# Minibinder variants against a Roadblock/LAMTOR2 domain protein

The target is a Roadblock/LAMTOR2 domain-containing protein from Chloroflexota.

Target sequence: MVDLKQMLSRFLAIPGVRQAILVGRDGLMIEGMTRDGKEDMDAVGAVTTTSFSTAEALGQEIGRGSAVGLLLEYENGLVSVDPLGDFALMVTLSDNASNIGRVRHLVKASRNEILEALDIA

Starting binder sequence: ERATRDPYRRYALYWINNHGADELLRRAHRVVEHVKKYGMADVKANQAVSLEVLKEIVEANPELKEKHLKEVEEIMEDLQ

Here is the predicted structure of the unmutated complex.
């Protein structure tokens, strides 16, 4: 099935998750869903895309290989970025770290469905 | 022209089919604003490819071409 919005809603069902954004390496949000509707999902997606590229550069510089994920902890929130294939990134914005393991698990469990939906397009 | 590197084309077609070309262009303009504000060289390079692919799609469809080609070209110019 190709309903990416339904897939993103699963992330928002996790307590504390405020946004789930599927973004391309070109900074363009492919799909996005937010609990509050107030945050600028385009800005979050675009800026986190370059954050992930910087994290990849760090891994190459220190000889640790490709980035398999990025977790940014801020004073009042947490951003997770997980690559999905060579082009797409899953970005979540959460209130805190309490359910990050659940978020990471859901990305893993949803990977094939998301990639199939993107290949159809 | 990167038609055989299919992610850009597939994602552009996904956008148009699911959100419409107007929404795609609005979001592309937002990305350019962020590139100009923050630099984001990796995003800039990838967005340039995405816009070239989008222009090809728009040019191939007479309805999209008439409605959107000018805006696509403006975004491409603004990205530079």

All structures and binding outcomes here are predictions from modeled complexes, not measurements.

## 1. Binder position 42

The first variant changes D to H at position 42, in helix 3, where the aspartate hydrogen-bonds to target T50 and S53. Were the binder to take on this mutation, the predicted result would be weaker binding. The modeled pose is too uncertain to assign new contacts. A small carboxylate may suit these hydroxyls better than a bulkier ring, and the starting design remains the current lead.

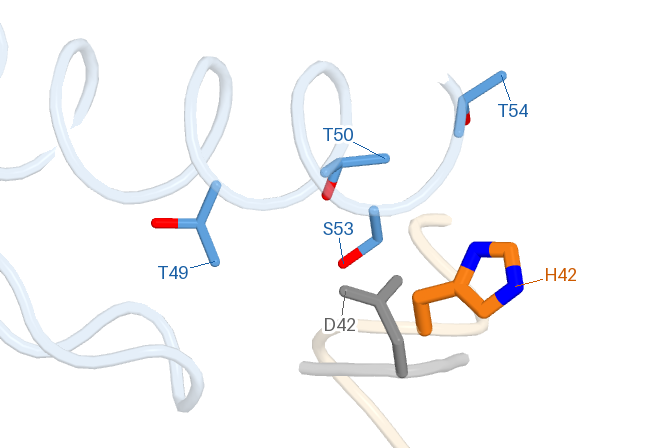
D to H at binder position 42, with the old side chain gray, the new one orange, and target T49, T50, S53 and T54 blue. The close-ups each come from a single predicted structure, whose polar contacts are dashed; the text follows the consensus of the predictions, so the two can differ.

## 2. Binder positions 7 and 28

This variant pairs P to S at position 7 (helix 1) with A to E at position 28 (helix 2). The proline rests on target F87, and the alanine grazes target L28. Once both mutations are made, the binder is expected to bind about as before. The serine still meets target F87, while the glutamate approaches the like-charged target D26. A new salt bridge from binder R30 to target D42 may offset that repulsion. Neither mutation is kept.

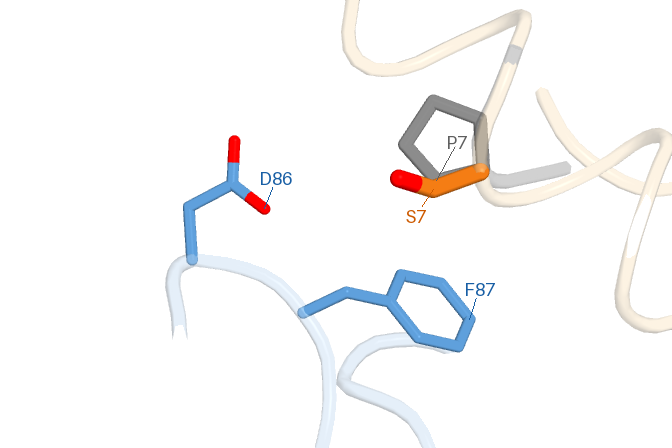
P to S at binder position 7, with target D86 and F87.

## 3. Binder position 34

H to L at position 34 replaces a helix 2 histidine lying against target A43 and A46. For the binder carrying leucine, modeled association is favored over the current lead. The leucine contacts only target A43, and binder R30 now packs against target D42. A nonpolar side chain probably suits this alanine surface better than a polar ring. The variant becomes the current lead.

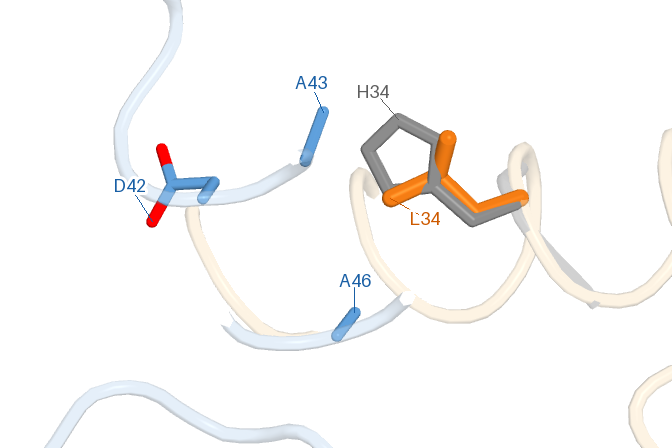
H to L at binder position 34, with target D42, A43 and A46.

## 4. Binder position 19

H to R at position 19 alters a helix 1 residue that hydrogen-bonds to target E31. As for binding, the prediction is much the same as for the current lead. The arginine forms a salt bridge with target E31 but sits near the positive target K5, so attraction and repulsion may cancel. The histidine stays.

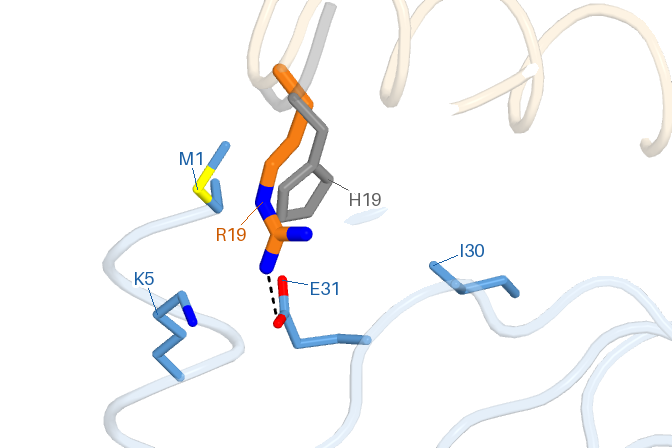
H to R at binder position 19, with target K5, I30 and E31.

## 5. Binder positions 27 and 30

Helix 2 receives R to W at position 27 and R to N at position 30. Binder R27 hydrogen-bonds to the target M29 backbone, while binder R30 forms a salt bridge with target D40 and leans on target D42. With this pair, predicted binding suffers greatly. The tryptophan lies against target M29 and D42, and the asparagine hydrogen-bonds to the latter, but the backbone bond and salt bridge vanish. Removing positive charge beside an acidic patch is a plausible cause, although neither mutation is isolated. Both are dropped.

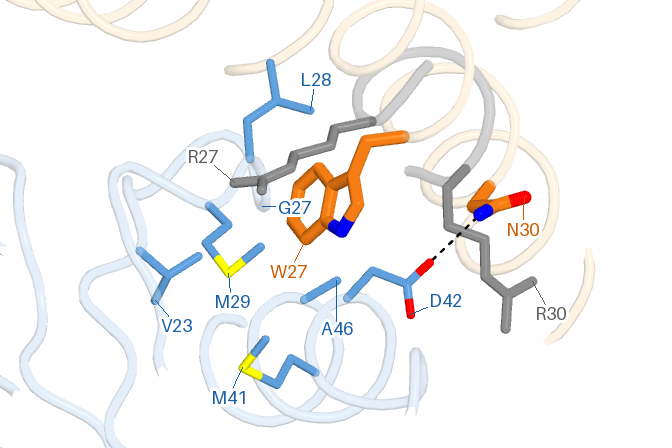
R to W at binder position 27 and R to N at position 30, with target residues including M29 and D42.

## 6. Binder position 46

N to F at position 46 replaces a helix 3 asparagine that touches target R25 and D26 and hydrogen-bonds to the backbone of the former. Relative to the current lead, the mutation seems to strongly disfavor complex formation in the model. Phenylalanine touches the same residues without the hydrogen bond, probably leaving a polar backbone group covered but unpaired. The asparagine is retained.

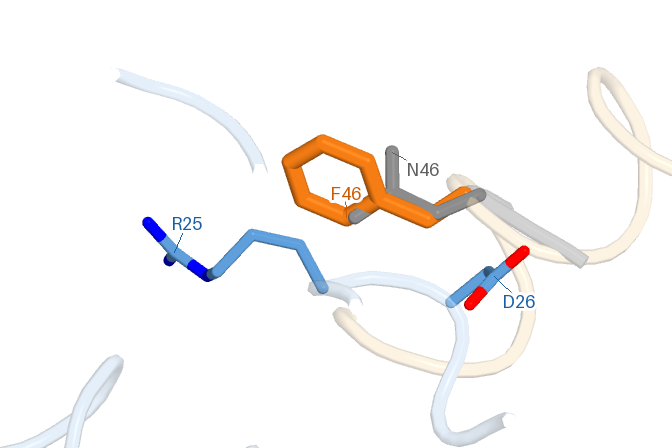
N to F at binder position 46, with target R25 and D26.

## 7. Binder positions 7 and 47

P to F at position 7 accompanies Q to L at position 47. The proline contacts target F87, and the helix 3 glutamine only brushes target D26 and L28. Were the binder to take on both, the expected result would be a large improvement in binding. The phenylalanine meets target F87, which gains contact with binder T4 and loses it with binder Y8 and Y11. The leucine settles against target D26 and L28. Better nonpolar packing at either site could be responsible, and the pair enters the current lead.

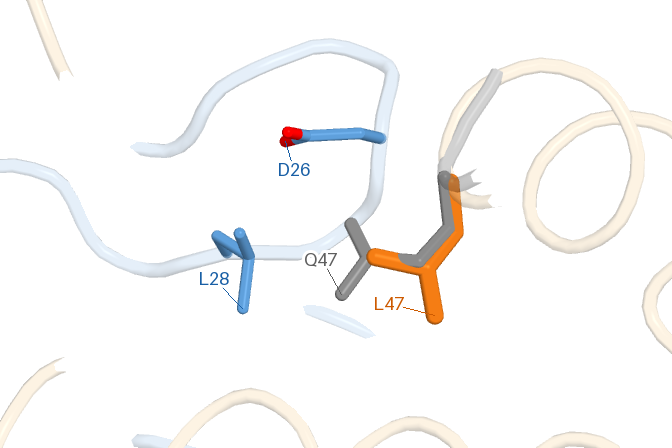
Q to L at binder position 47, with target D26 and L28.

## 8. Binder positions 7 and 31

The mutations are F to R at position 7, beside target F87, and V to M at position 31, where helix 2 meets target G27, L28 and A46. Once they are made, the binder is predicted to bind far more loosely. The arginine keeps target F87 and adds a salt bridge to target D86. The methionine keeps the valine's partners, but binder R27 loses its hold on target M29. Lost aromatic packing or crowding under helix 2 may be responsible. The current lead stands.

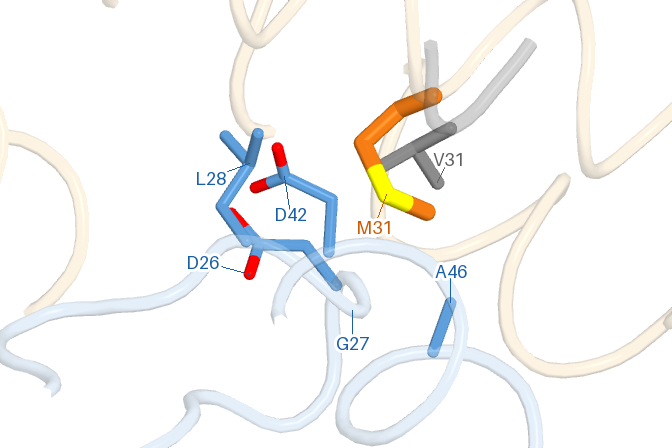
V to M at binder position 31, with target G27, L28 and A46.

## 9. Binder positions 26 and 43

This variant combines R to H at position 26 (helix 2) with V to H at position 43 (helix 3). The arginine forms a salt bridge with target D42, and the valine sits against target T49 and T50. For the binder carrying both, computed association is strongly disfavored relative to the current lead. Binder H26 finds no stable partner, while binder H43 hydrogen-bonds to target T50 and the backbone of target D26, G27 and A46. These bonds may not repay the lost salt bridge and the burial of a polar ring. Neither mutation is kept.

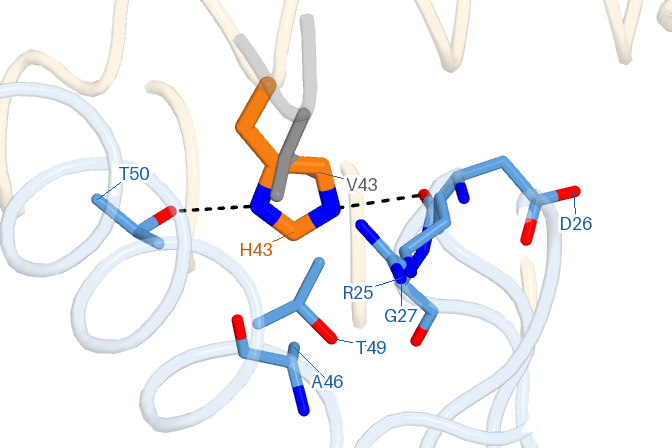
V to H at binder position 43, with target D26, G27, A46, T49 and T50.

## 10. Binder position 15

W to I at position 15 replaces a helix 1 tryptophan that rests on target I30 and hydrogen-bonds to its backbone. Here the prediction is tighter binding. Isoleucine keeps the packing without the bond, and binder Y11 gains contact with target G24 and D26, hydrogen-bonding to the aspartate. The smaller side chain may give that tyrosine room to settle. The mutation joins the current lead.

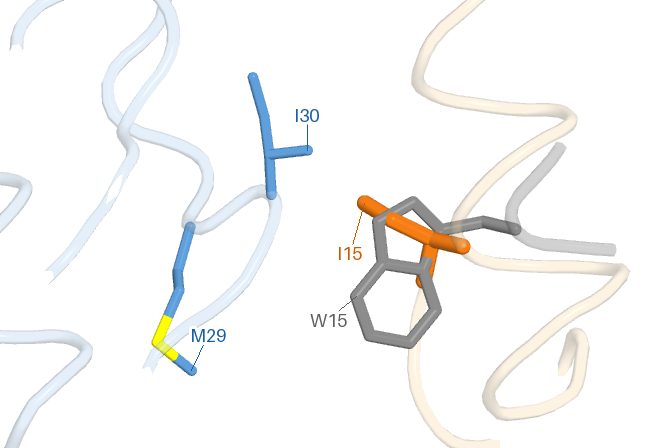
W to I at binder position 15, with target M29 and I30.

## 11. Binder positions 24 and 43

L to H at position 24 comes with V to R at position 43. The helix 2 leucine skims target L28, and the valine contacts target T49 and T50. With these mutations, modeled binding suffers. The histidine packs against target L28, and the arginine hydrogen-bonds to target S53 and the target R25 backbone, which loses its bond to binder N46. The long arginine may displace a useful interaction, though the histidine could also contribute. The current lead is unchanged.

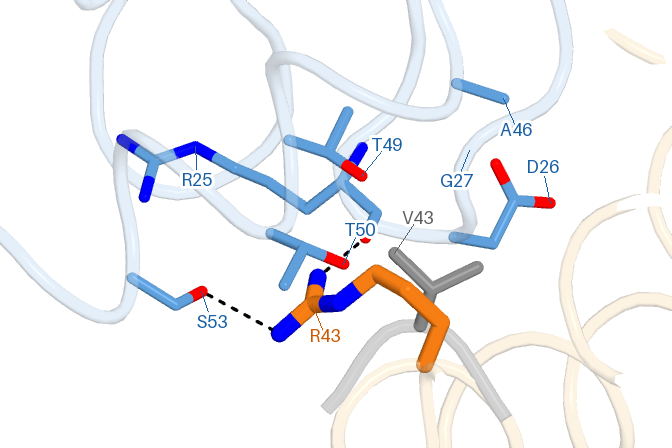
V to R at binder position 43, with target R25, T49, T50 and S53.

## 12. Binder position 4

T to M at position 4 changes a helix 1 residue touching target F87. Relative to the current lead, the mutation seems to leave predicted complex formation unaffected. Methionine touches the same ring and finds no further partner, so its extra length probably adds little. The threonine stays.

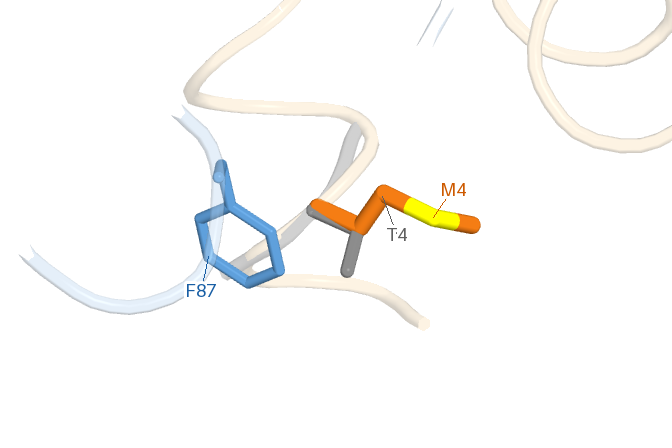
T to M at binder position 4, with target F87.

## 13. Binder positions 30 and 43

R to E at position 30 is paired with V to R at position 43. Binder R30 engages target D40 and D42, and binder V43 lies against target T49 and T50. Were the binder to take on both, the computed result would be a large loss of binding. The glutamate forfeits the salt bridge to target D40 and scarcely reaches target D42. The new arginine hydrogen-bonds to target R25, T49 and S53. Charge reversal beside the acidic patch plausibly compounds crowding at binder position 43. Neither mutation is carried forward.

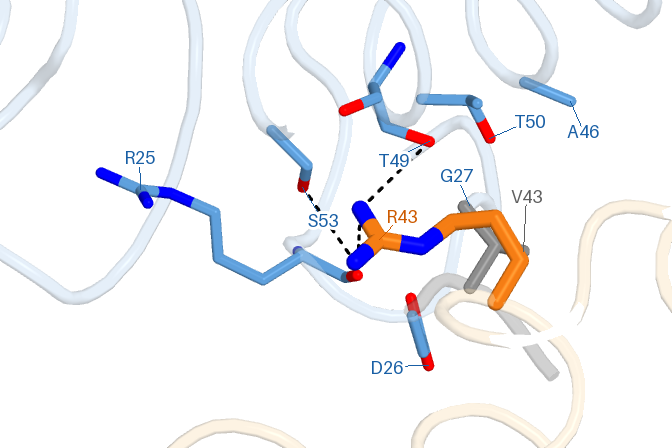
V to R at binder position 43, with target R25, T49, T50 and S53.

## 14. Binder position 31

V to Y at position 31 replaces the valine seated against target G27, L28 and A46. For the binder carrying tyrosine, predicted association is strongly disfavored relative to the current lead. The tyrosine hydrogen-bonds to the backbone of target G27 and M29, but binder A3 and T4 lose target F87, and binder L47 loses target D26. As with methionine, a larger residue here may unsettle the fit elsewhere. The valine is retained.

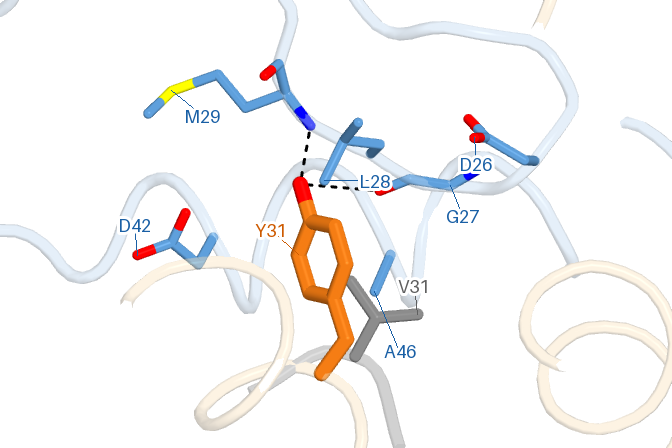
V to Y at binder position 31, with target G27, L28, M29, D42 and A46.

## 15. Binder position 11

Y to W at position 11 alters a helix 1 residue that touches target G24, L28 and I30 and hydrogen-bonds to target D26. Once the mutation is made, the binder is expected to bind much as before. Tryptophan leaves target D26 and L28, reaches target F87, A88 and I120, and hydrogen-bonds to the target L118 backbone. The trade appears roughly even, and the tyrosine stays.

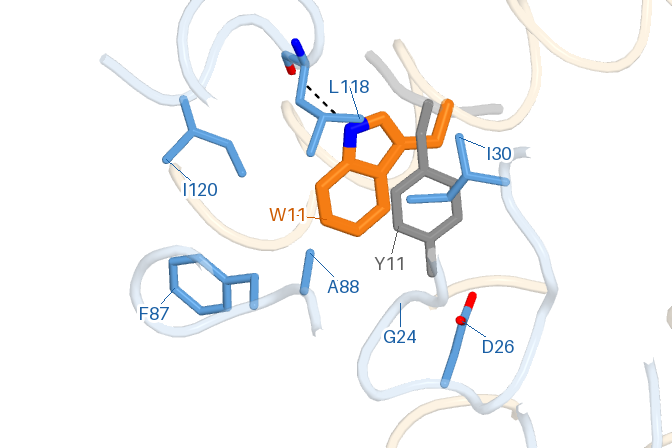
Y to W at binder position 11, with target G24, D26, I30, F87, A88, L118 and I120.

## 16. Binder positions 8 and 15

Helix 1 receives Y to K at position 8 and I to W at position 15. The tyrosine rests on target D26 and the isoleucine on target I30. For this pair, the prediction is much looser binding. The lysine makes only glancing contact with target D26 and F87. The tryptophan still meets target I30, but binder Y11 loses target D26, and binder Y14 loses its hydrogen bond to target E31. Variant 10 suggests that tryptophan explains some of the loss, while the lysine's share is unresolved. Both are dropped.

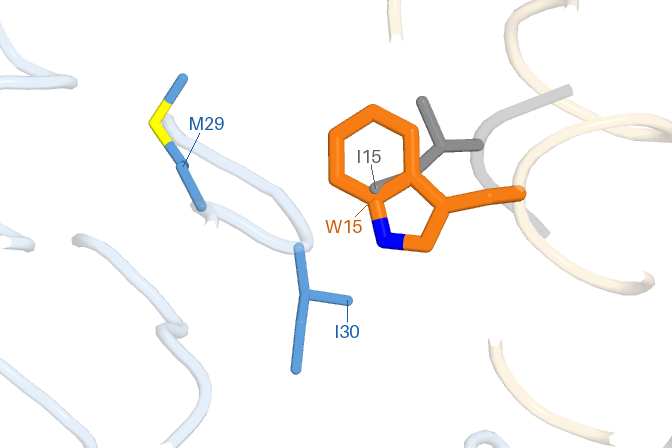
I to W at binder position 15, with target M29 and I30.

## 17. Binder position 50

S to A at position 50 replaces a helix 3 serine that hydrogen-bonds to target D26. With this mutation, modeled binding is essentially unaffected. Alanine still touches the aspartate, while binder Y11 shifts from it to target F87 and L118. The serine's bond may be dispensable, or the new packing may compensate. The current lead stands.

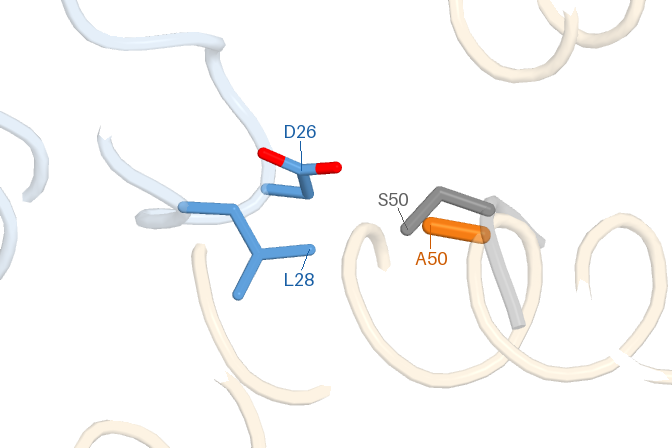
S to A at binder position 50, with target D26 and L28.

## Final design and target preferences

The best design is variant 10, predicted to bind far better than the start. It carries P to F at position 7, W to I at position 15, H to L at position 34 and Q to L at position 47.

Final binder sequence: ERATRDFYRRYALYIINNHGADELLRRAHRVVELVKKYGMADVKANLAVSLEVLKEIVEANPELKEKHLKEVEEIMEDLQ

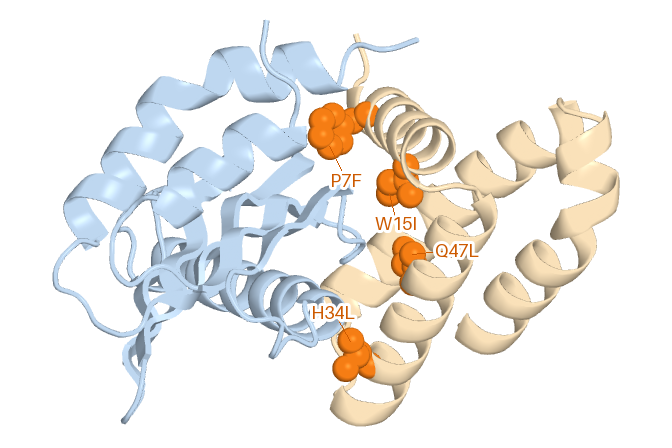
The final complex, with the target pale blue, the binder pale orange and side chains that differ from the start as orange spheres.

The predictions favor moderately sized nonpolar side chains at binder positions 15, 31 and 34: isoleucine against target I30, valine against target G27, L28 and A46, and leucine against target A43. They also favor, as a pair, binder F7 against target F87, A88 and L118 and binder L47 against target D26 and L28. Among polar contacts, they favor binder N46 bonding to the target R25 backbone and, on evidence from paired mutations, arginines at binder positions 26, 27 and 30 facing target D42, M29 and D40. Binder positions 4, 11, 19 and 50 tolerate the substitutions tried.

The models argue against enlarging binder V31, placing tryptophan at position 15, or replacing binder D42 with histidine or N46 with phenylalanine. Larger polar residues in place of binder V43 also appear unfavorable, although none is tested alone. At positions 31 and 43, the predictions favor a compact valine even when a bulkier side chain offers additional hydrogen bonds.